# Antibody variants against a Lactobacillus FeS cluster biogenesis protein

Our target is an FeS cluster biogenesis domain-containing protein from Lactobacillus.

Target sequence: MTDLKTISINVKDEAKAIIAKHVKPGQVVLLTLDDGSNKYSTQGGTCTIGADFQLVVVDKQDPAYDIVLENNAGFEMYTSSDEMAFLTDGLVLNARNALISLSDNSGIIDGAVSVNEYHPHALTAEEMKAGKTC

Starting antibody Fv, with heavy (HC) and light (LC) chains each numbered sequentially: VH: QVQLVQSGAEVKKPGSSVKVSCKASGYTFTDHSFSWVRQAPGQGLEYLGIIKSEYGATNYNEKFKGRVTITADKSTSTAYMELSSLRSEDTAVYYCARSSSGLDPEERGMSVWGQGTMVTVSS VL: DVVMTQSPLSLPVTLGQPASISCRSSQSLLEFSDDSNLYWFQQRPGQSPRRLIYEASNRSSGVPDRFSGSGSGTDFTLKISRVEAEDVGVYYCMQLEFRPPTFGQGTKLEIK

Modelled complex:
């Protein structure tokens, strides 16, 4: 769809290098909440002040993630309005000591953003319950 | 020409509420976020919170959580800050400031400020 | 909250002489990024704050080149190479690494 909303995200060089290790040609990167609200989540909630996020590498665009993240790193990136409910403007993906952080114009949102390659798998209810320890 | 024009001075009694407006001109309102900062007479600057104009996402300084509400009206290009349960300690100049959503780091960090709105809380 | 401590709080300076203002954060601003999210603001008497420096060392557009910022991690400095009469005011540092954003107490620059 050529009419998708577009939001900018500044991907700093160290973060770009980390993400690029996981992304093959033609793959798409999704910025997703990692809180149990979506099929990409690795945990059922968040233990930190603020929201938990991850970058999920998928083989093709997911229609539920219809906000384009225009970026300076050459990735095909998307998010959804669900994620944007926790974000202001001035999105930055930075990295230090191989750990990615996400910030906006109010400061660091998540200091430990993982990069995960998505492999379709139907999670059992037990797997969902066992996925988080605080 | 980017400008933030705030509403006029207010005198309020303790226990009441105040709502300060910040009208943006000279750019697309939905491309920015707006912060609110206050300055008590003779004192320094204190952050209240921020709103993204397009999605309405907010983040508040925990010190003011429960008393401050920040909103935006896209149709009038105006951000608002409402502070409830006013006390004499809330007497201050209230500023709005904006940051851009673009890739330019110069646009981060409260790059444009409104003129300020004096709010006086007295019995 | 991250505490930003400025020094000195009052800075009388002779016209044409250099001035230096220190800002120290209670927590490193390099913990999550290689960029220091440290900003400097000038507030002239009766005016709104005006940003001078973004990301520790970058001068905002329209700011005279006599202003410069430096430092990283926890220790930051704003320098004015030759103080002019228009430089009178209060200078604030602000960190934007950790929520909430926090300001230093301010440094009042005066011509003596």
């Amino acid at each position: 769809m050529t009419d998708l909303k577009t939001i900018s995200i500044n991907v700093k060089d160290e973060a770009k290098a980390i993400i690029a290790k996981h992304v093959k040609p033609g793959q798409v990167v999704l910025l997703t909440l990692d809180d149990g609200s979506n099929k990409y989540s690795t945990q059922g909630g968040t233990c930190t002040i603020g929201a938990d996020f991850q970058l999920v590498v998928v083989d093709k665009q997911d229609p539920a993630y219809d906000i384009v993240l225009e970026n300076n790193a050459g990735f095909e990136m998307y998010t959804s309005s669900d994620e944007m409910a926790f974000l202001t403007d001035g999105l930055v993906l930075n990295a230090r000591n191989a750990l990615i952080s996400l910030s906006d114009n109010s400061g660091i949102i998540d200091g430990a953003v993982s990069v995960n390659e998505y492999h379709p798998h139907a999670l059992t209810a037990e797997e969902m319950k066992a996925g988080k320890t605080c | 020409q980017v400008q933030l024009v705030q509403s006029g001075a207010e005198v309020k009694k303790p226990g009441s509420s105040v709502k300060v407006s910040c009208k943006a001109s000279g750019y697309t309102f939905t491309d920015h976020s707006f912060s609110w900062v206050r300055q008590a007479p003779g004192q320094g600057l204190e952050y209240l919170g921020i709103i993204k104009s397009e999605y309405g996402a907010t983040n508040y300084n925990e010190k003011f959580k429960g008393r401050v509400t920040i909103t935006a009206d896209k149709s009038t290009s105006t951000a608002y800050m409402e502070l409830s349960s006013l006390r004499s300690e809330d007497t201050a100049v209230y500023y709005c400031a904006r940051s851009s959503s673009g890739l330019d780091p110069e646009e981060r960090g409260m790059s444009v400020w409104g003129q300020g709105t004096m709010v006086t809380v007295s019995s | 909250d991250v505490v930003m401590t400025q020094s000195p709080l009052s800075l009388p300076v002779t016209l044409g002489q250099p001035a230096s203002i220190s800002c120290r954060s209670s927590q490193s601003l390099l913990e999550f990024s290689d960029d220091s999210n440290l900003y400097w603001f000038q507030q002239r008497p009766g005016q709104s704050p005006r940003r001078l420096i973004y990301e520790a060392s970058n001068r905002s557009s329209g700011v005279p080149d006599r202003f410069s910022g430096s430092g990283s991690g926890t220790d930051f400095t704003l320098k004015i190479s030759r103080v002019e009469a228009e430089d009178v005011g209060v200078y604030y540092c602000m960190q934007l690494e950790f929520r909430p954003p926090t300001f230093g107490q301010g440094t009042k620059l005066e011509i003596k």

Every structure and every effect on binding that we discuss comes from computation rather than experiment.

## 1. HC S100A

We begin in CDR-H3 with HC S100A, and the predicted effect is neutral. Serine hydrogen-bonds to target Asn105 through its backbone, which alanine does too, so the hydroxyl appears dispensable. Nearby, the loop trades some packing for hydrogen bonds to target Ser8 and Asn10. The starting design remains the running best.

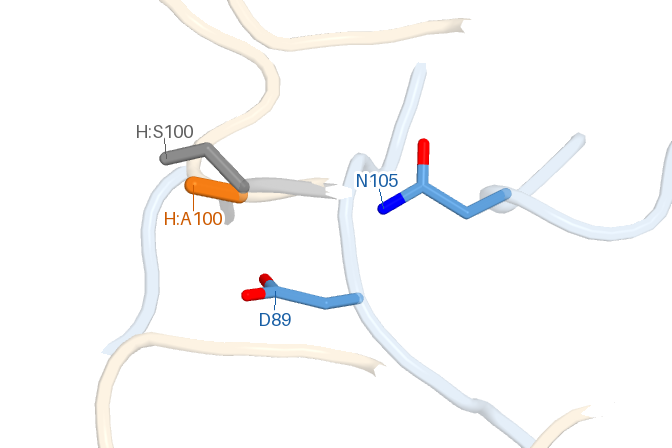
HC S100A, with the old side chain in gray, the new one in orange, and target Asp89 and Asn105 in blue. These views use one predicted model apiece and draw its polar contacts as dashes; the text counts only contacts that most of the models share.

## 2. HC unchanged, LC E55L

LC E55L, in CDR-L2, is predicted to destabilize the complex severely. Glutamate only grazes target Lys12, and leucine finds no lasting contact. Elsewhere, HC Arg108 loses its contacts with target Val92 and Asn105, while target Asn94 exchanges packing with LC Ser33 for a hydrogen bond to the LC Phe32 backbone. Perhaps the glutamate's charge helps organize the neighboring loops. We keep it.

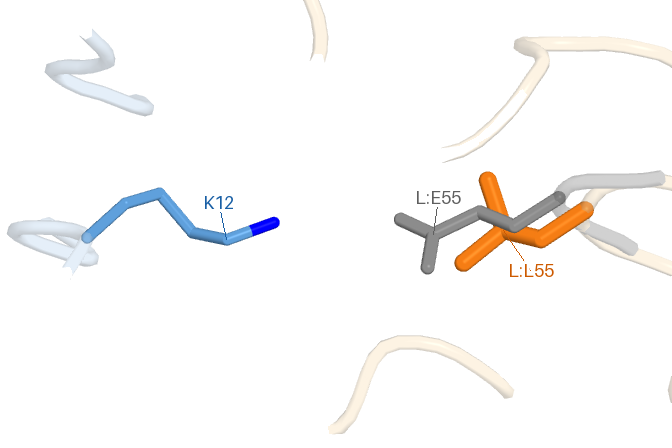
LC E55L, shown with target Lys12.

## 3. HC D31R

Now we reverse a charge in CDR-H1 with HC D31R, and predicted stability hardly moves. Both residues merely brush target Asp89, apparently too loosely for a positive charge to pay off. HC Ile50 also loses its packing against target Thr88. Aspartate stays.

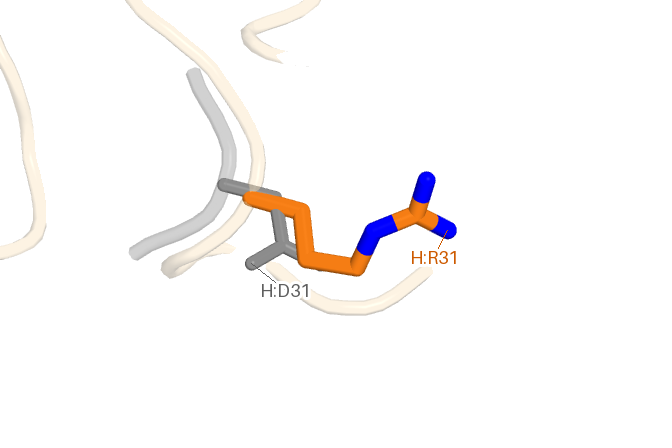
The site of HC D31R, with no target residue close enough to draw.

## 4. HC S100N

Back in CDR-H3, HC S100N brings neither a predicted gain nor a loss. The backbone hydrogen bond to target Asn105 gives way to glancing contacts with that residue and target Asp89 and Gly90. That bond alone seems to count for little, and we set this candidate aside.

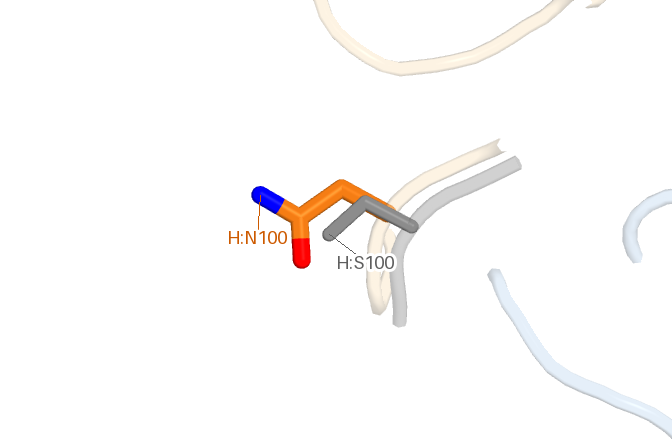
HC S100N, with no target residue near enough to appear.

## 5. HC K52N

HC K52N, in CDR-H2, is predicted to stabilize the complex. Lysine lies against target Met84, Thr88 and Asp89, forming a salt bridge with the aspartate. The shorter asparagine keeps only the Thr88 contact and adds a hydrogen bond to that residue's backbone.

Why might giving up a salt bridge help? Confining a long, charged side chain costs flexibility and hydration, so a compact amide may suit this target loop better. This candidate becomes the running best.

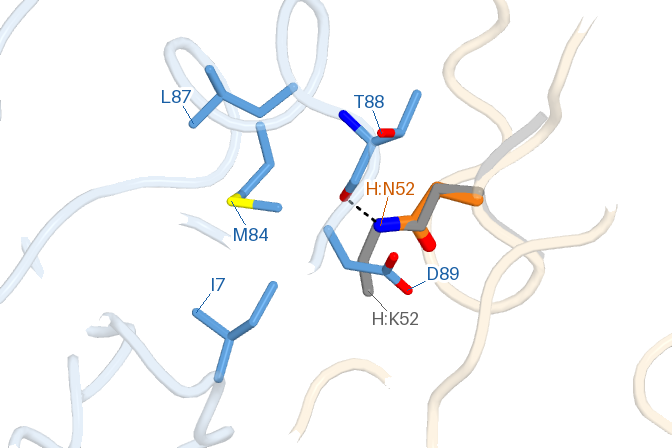
HC K52N among target Ile7, Met84, Leu87, Thr88 and Asp89.

## 6. LC E97V

For LC E97V, in CDR-L3, the prediction is essentially unchanged. Valine gives up glutamate's packing against target Ile108, but the hydrogen bond between their backbones survives. This suggests that the main chain does the useful work here. We retain glutamate.

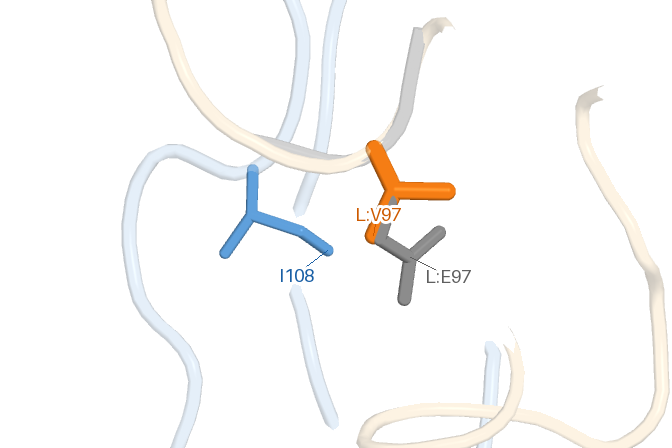
LC E97V beside target Ile108.

## 7. HC S100P

HC S100P puts a rigid ring into CDR-H3, with no appreciable predicted effect. In the running best, serine now only skims target Asn105, and proline does likewise. LC Arg99 picks up a contact with target Ile109, but the mutation is not carried forward.

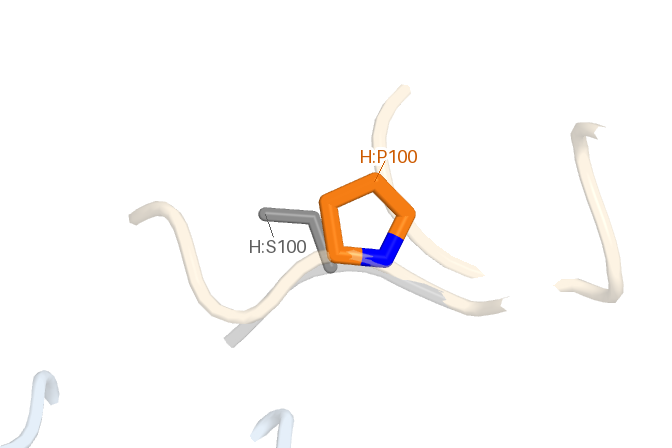
HC S100P, with no target residue within drawing distance.

## 8. HC S100G

With HC S100G we remove the side chain altogether, and the predicted effect is positive. Where serine scarcely reaches the target, glycine's backbone hydrogen-bonds to target Asn105 and to the backbone of target Gly90. HC Gly102 gains a backbone hydrogen bond to target Asn10, while HC Ser101 stops resting on target Asp89.

Recall that the alanine candidate also has the Asn105 and Asn10 bonds, so the Gly90 bond stands out. Glycine plausibly allows a backbone shape that serine, alanine, asparagine and proline disfavor. It joins HC Asn52 in the running best.

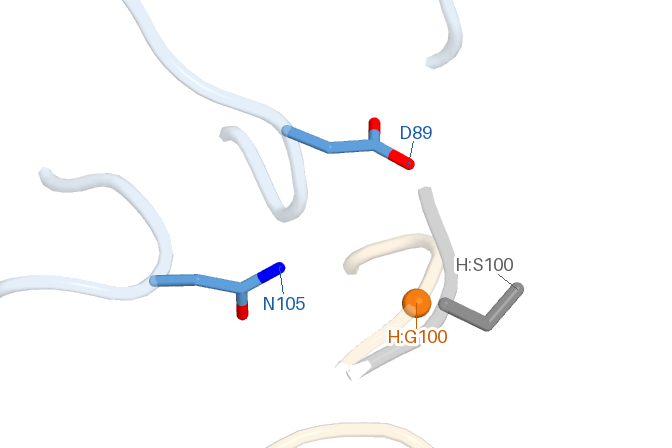
HC S100G with target Asp89 and Asn105.

## 9. HC H32Y

HC H32Y, in CDR-H1, leaves predicted stability about where it is. Either ring makes only marginal contact with target Asp89. Next door, HC Ser33 shifts its hydrogen bonding from target Asn105 to Asp89, an exchange that may simply balance out. Histidine stays.

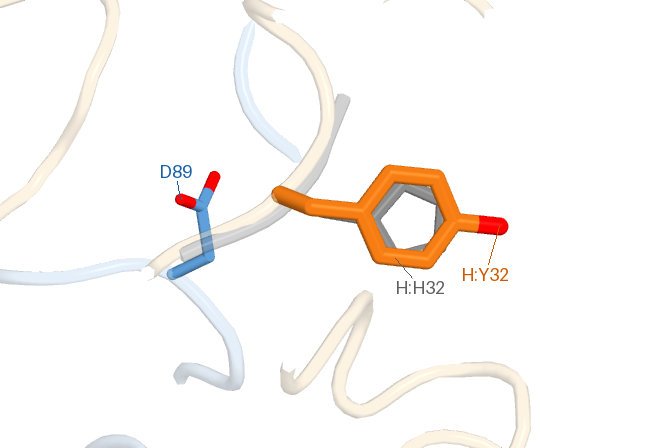
HC H32Y near target Asp89.

## 10. HC Y55F

Removing a hydroxyl from CDR-H2 with HC Y55F is predicted to make little difference. Both rings sit against target Lys5, Ile7, Ile67 and Met84, a largely hydrophobic patch where the ring is probably what matters. The backbones of HC His32 and Ser33 gain hydrogen bonds to target Asp89 without evident benefit. We continue with tyrosine.

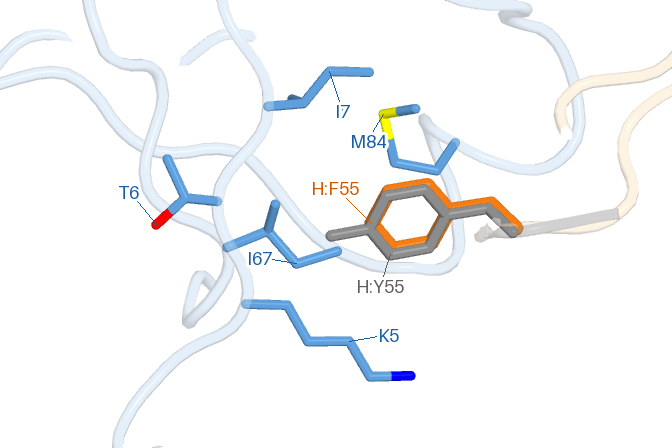
HC Y55F with target Lys5, Thr6, Ile7, Ile67 and Met84.

## 11. HC S33D

HC S33D, in CDR-H1, yields a predicted gain. Serine offers just a hydrogen bond to target Asn105. Aspartate preserves it, settles against target Thr88 and Asp89, and hydrogen-bonds to the Asp89 backbone. In addition, HC Asn59 now meets target Ser106, and the HC Ser99 backbone bonds to target Asn105.

Notice that this puts a negative charge close to target Asp89. Presumably the closer fit outweighs the repulsion. We carry this candidate forward as the running best.

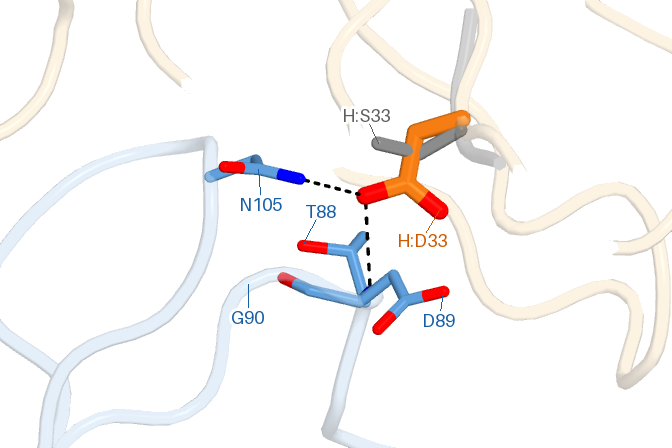
HC S33D among target Thr88, Asp89, Gly90 and Asn105.

## 12. LC L30A

Turning to CDR-L1, we find LC L30A predicted to be neutral. Leucine hydrogen-bonds to target Arg96 through its backbone, and alanine does the same. The larger side chain seems to add little, but trimming it offers no advantage, so leucine remains.

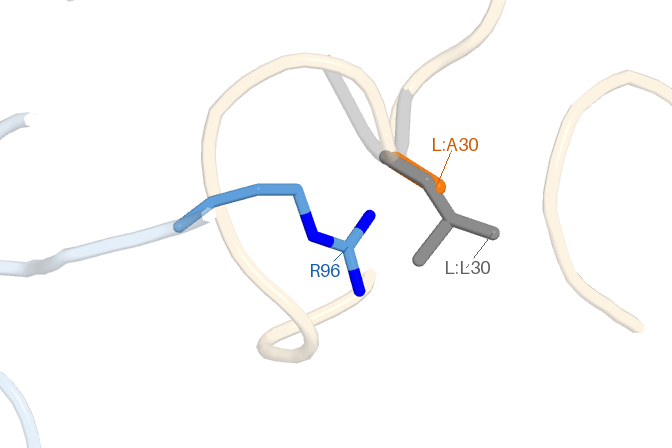
LC L30A beside target Arg96.

## 13. LC S33N

LC S33N, in the same loop, is predicted neither to stabilize nor to destabilize the complex. Serine rests against target Asn94, whereas asparagine only just reaches target Glu14. Packing also lapses between HC Arg108 and target Val92, and between LC Phe32 and target Ser101. The contacts don't explain why these losses are tolerated. We keep serine.

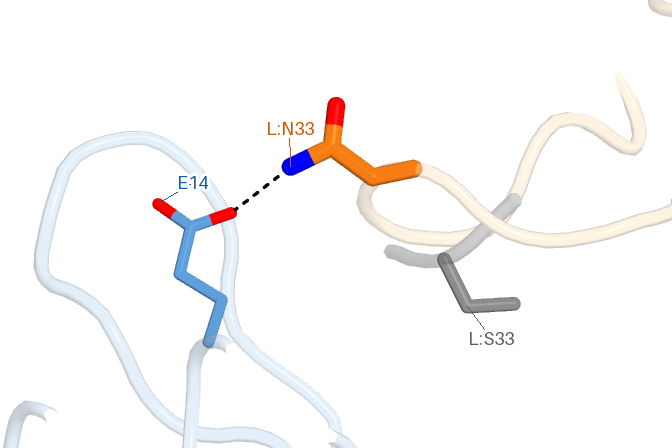
LC S33N near target Glu14, with the old binder superimposed on the new pose.

## 14. LC D34A

The predicted effect of LC D34A, also in CDR-L1, is negligible. Alanine removes a negative charge from beside target Glu14, and its backbone hydrogen-bonds to target Asn94. However, LC Ser33 and Asp35 lose their own contacts with Asn94, which may cancel any benefit. The running best stands.

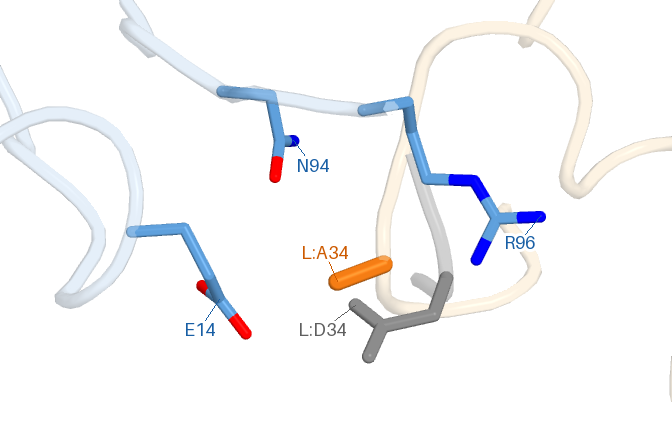
LC D34A with target Glu14, Asn94 and Arg96.

## 15. HC Y55F

HC Y55F returns, now alongside HC Asp33, and again predicted stability holds level. Phenylalanine keeps tyrosine's contacts with target Lys5, Ile67 and Met84 and adds target Ile7, while HC Lys74 comes near the like charge of target Lys5. The hydroxyl looks optional in both backgrounds, and tyrosine stays.

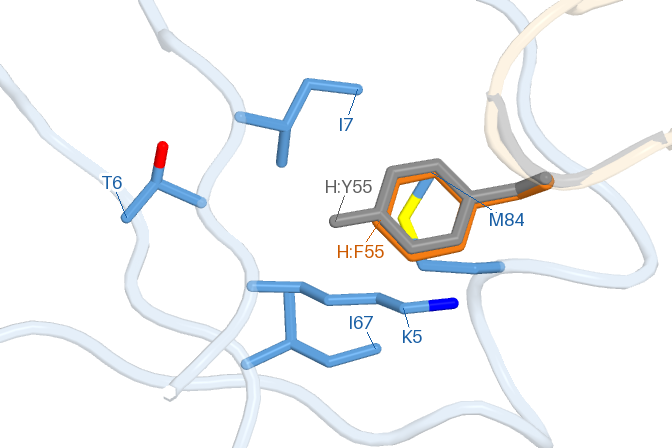
HC Y55F, shown with target Lys5, Thr6, Ile7, Ile67 and Met84.

## What the predictions favor

The best design overall combines HC S33D/K52N/S100G, for a large predicted gain over the start.

Its sequence: VH: QVQLVQSGAEVKKPGSSVKVSCKASGYTFTDHDFSWVRQAPGQGLEYLGIINSEYGATNYNEKFKGRVTITADKSTSTAYMELSSLRSEDTAVYYCARSGSGLDPEERGMSVWGQGTMVTVSS VL: DVVMTQSPLSLPVTLGQPASISCRSSQSLLEFSDDSNLYWFQQRPGQSPRRLIYEASNRSSGVPDRFSGSGSGTDFTLKISRVEAEDVGVYYCMQLEFRPPTFGQGTKLEIK

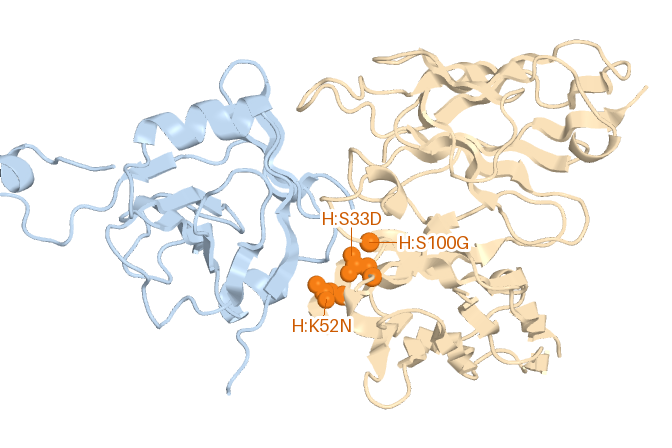
The whole final complex, with the target in pale blue, the binder in pale orange, and side chains that differ from the start as orange spheres.

So what does this target want? The predictions favor compact residues that hydrogen-bond to the backbone of its Leu87 to Gly90 loop: aspartate at HC 33, asparagine at HC 52 and glycine at HC 100. HC Asp33 and Gly100 also engage target Asn105, as does HC Arg108.

Around that polar center, the modelled interface uses an aromatic ring at HC 55, either tyrosine or phenylalanine, against target Ile67 and Met84. HC Leu103 and LC Phe32 supply further packing, and LC Asp35 and Arg99 form salt bridges with target Lys12 and Asp104, respectively, although no candidate tests these four positions. LC 30 and 97 bond through their backbones and tolerate the replacements we have seen.

The predictions argue most strongly against leucine in place of LC Glu55, peripheral as that residue looks. They also caution against designing by charge alone: near target Asp89, arginine at HC 31 adds nothing, and lysine at HC 52 ranks below a short, neutral amide.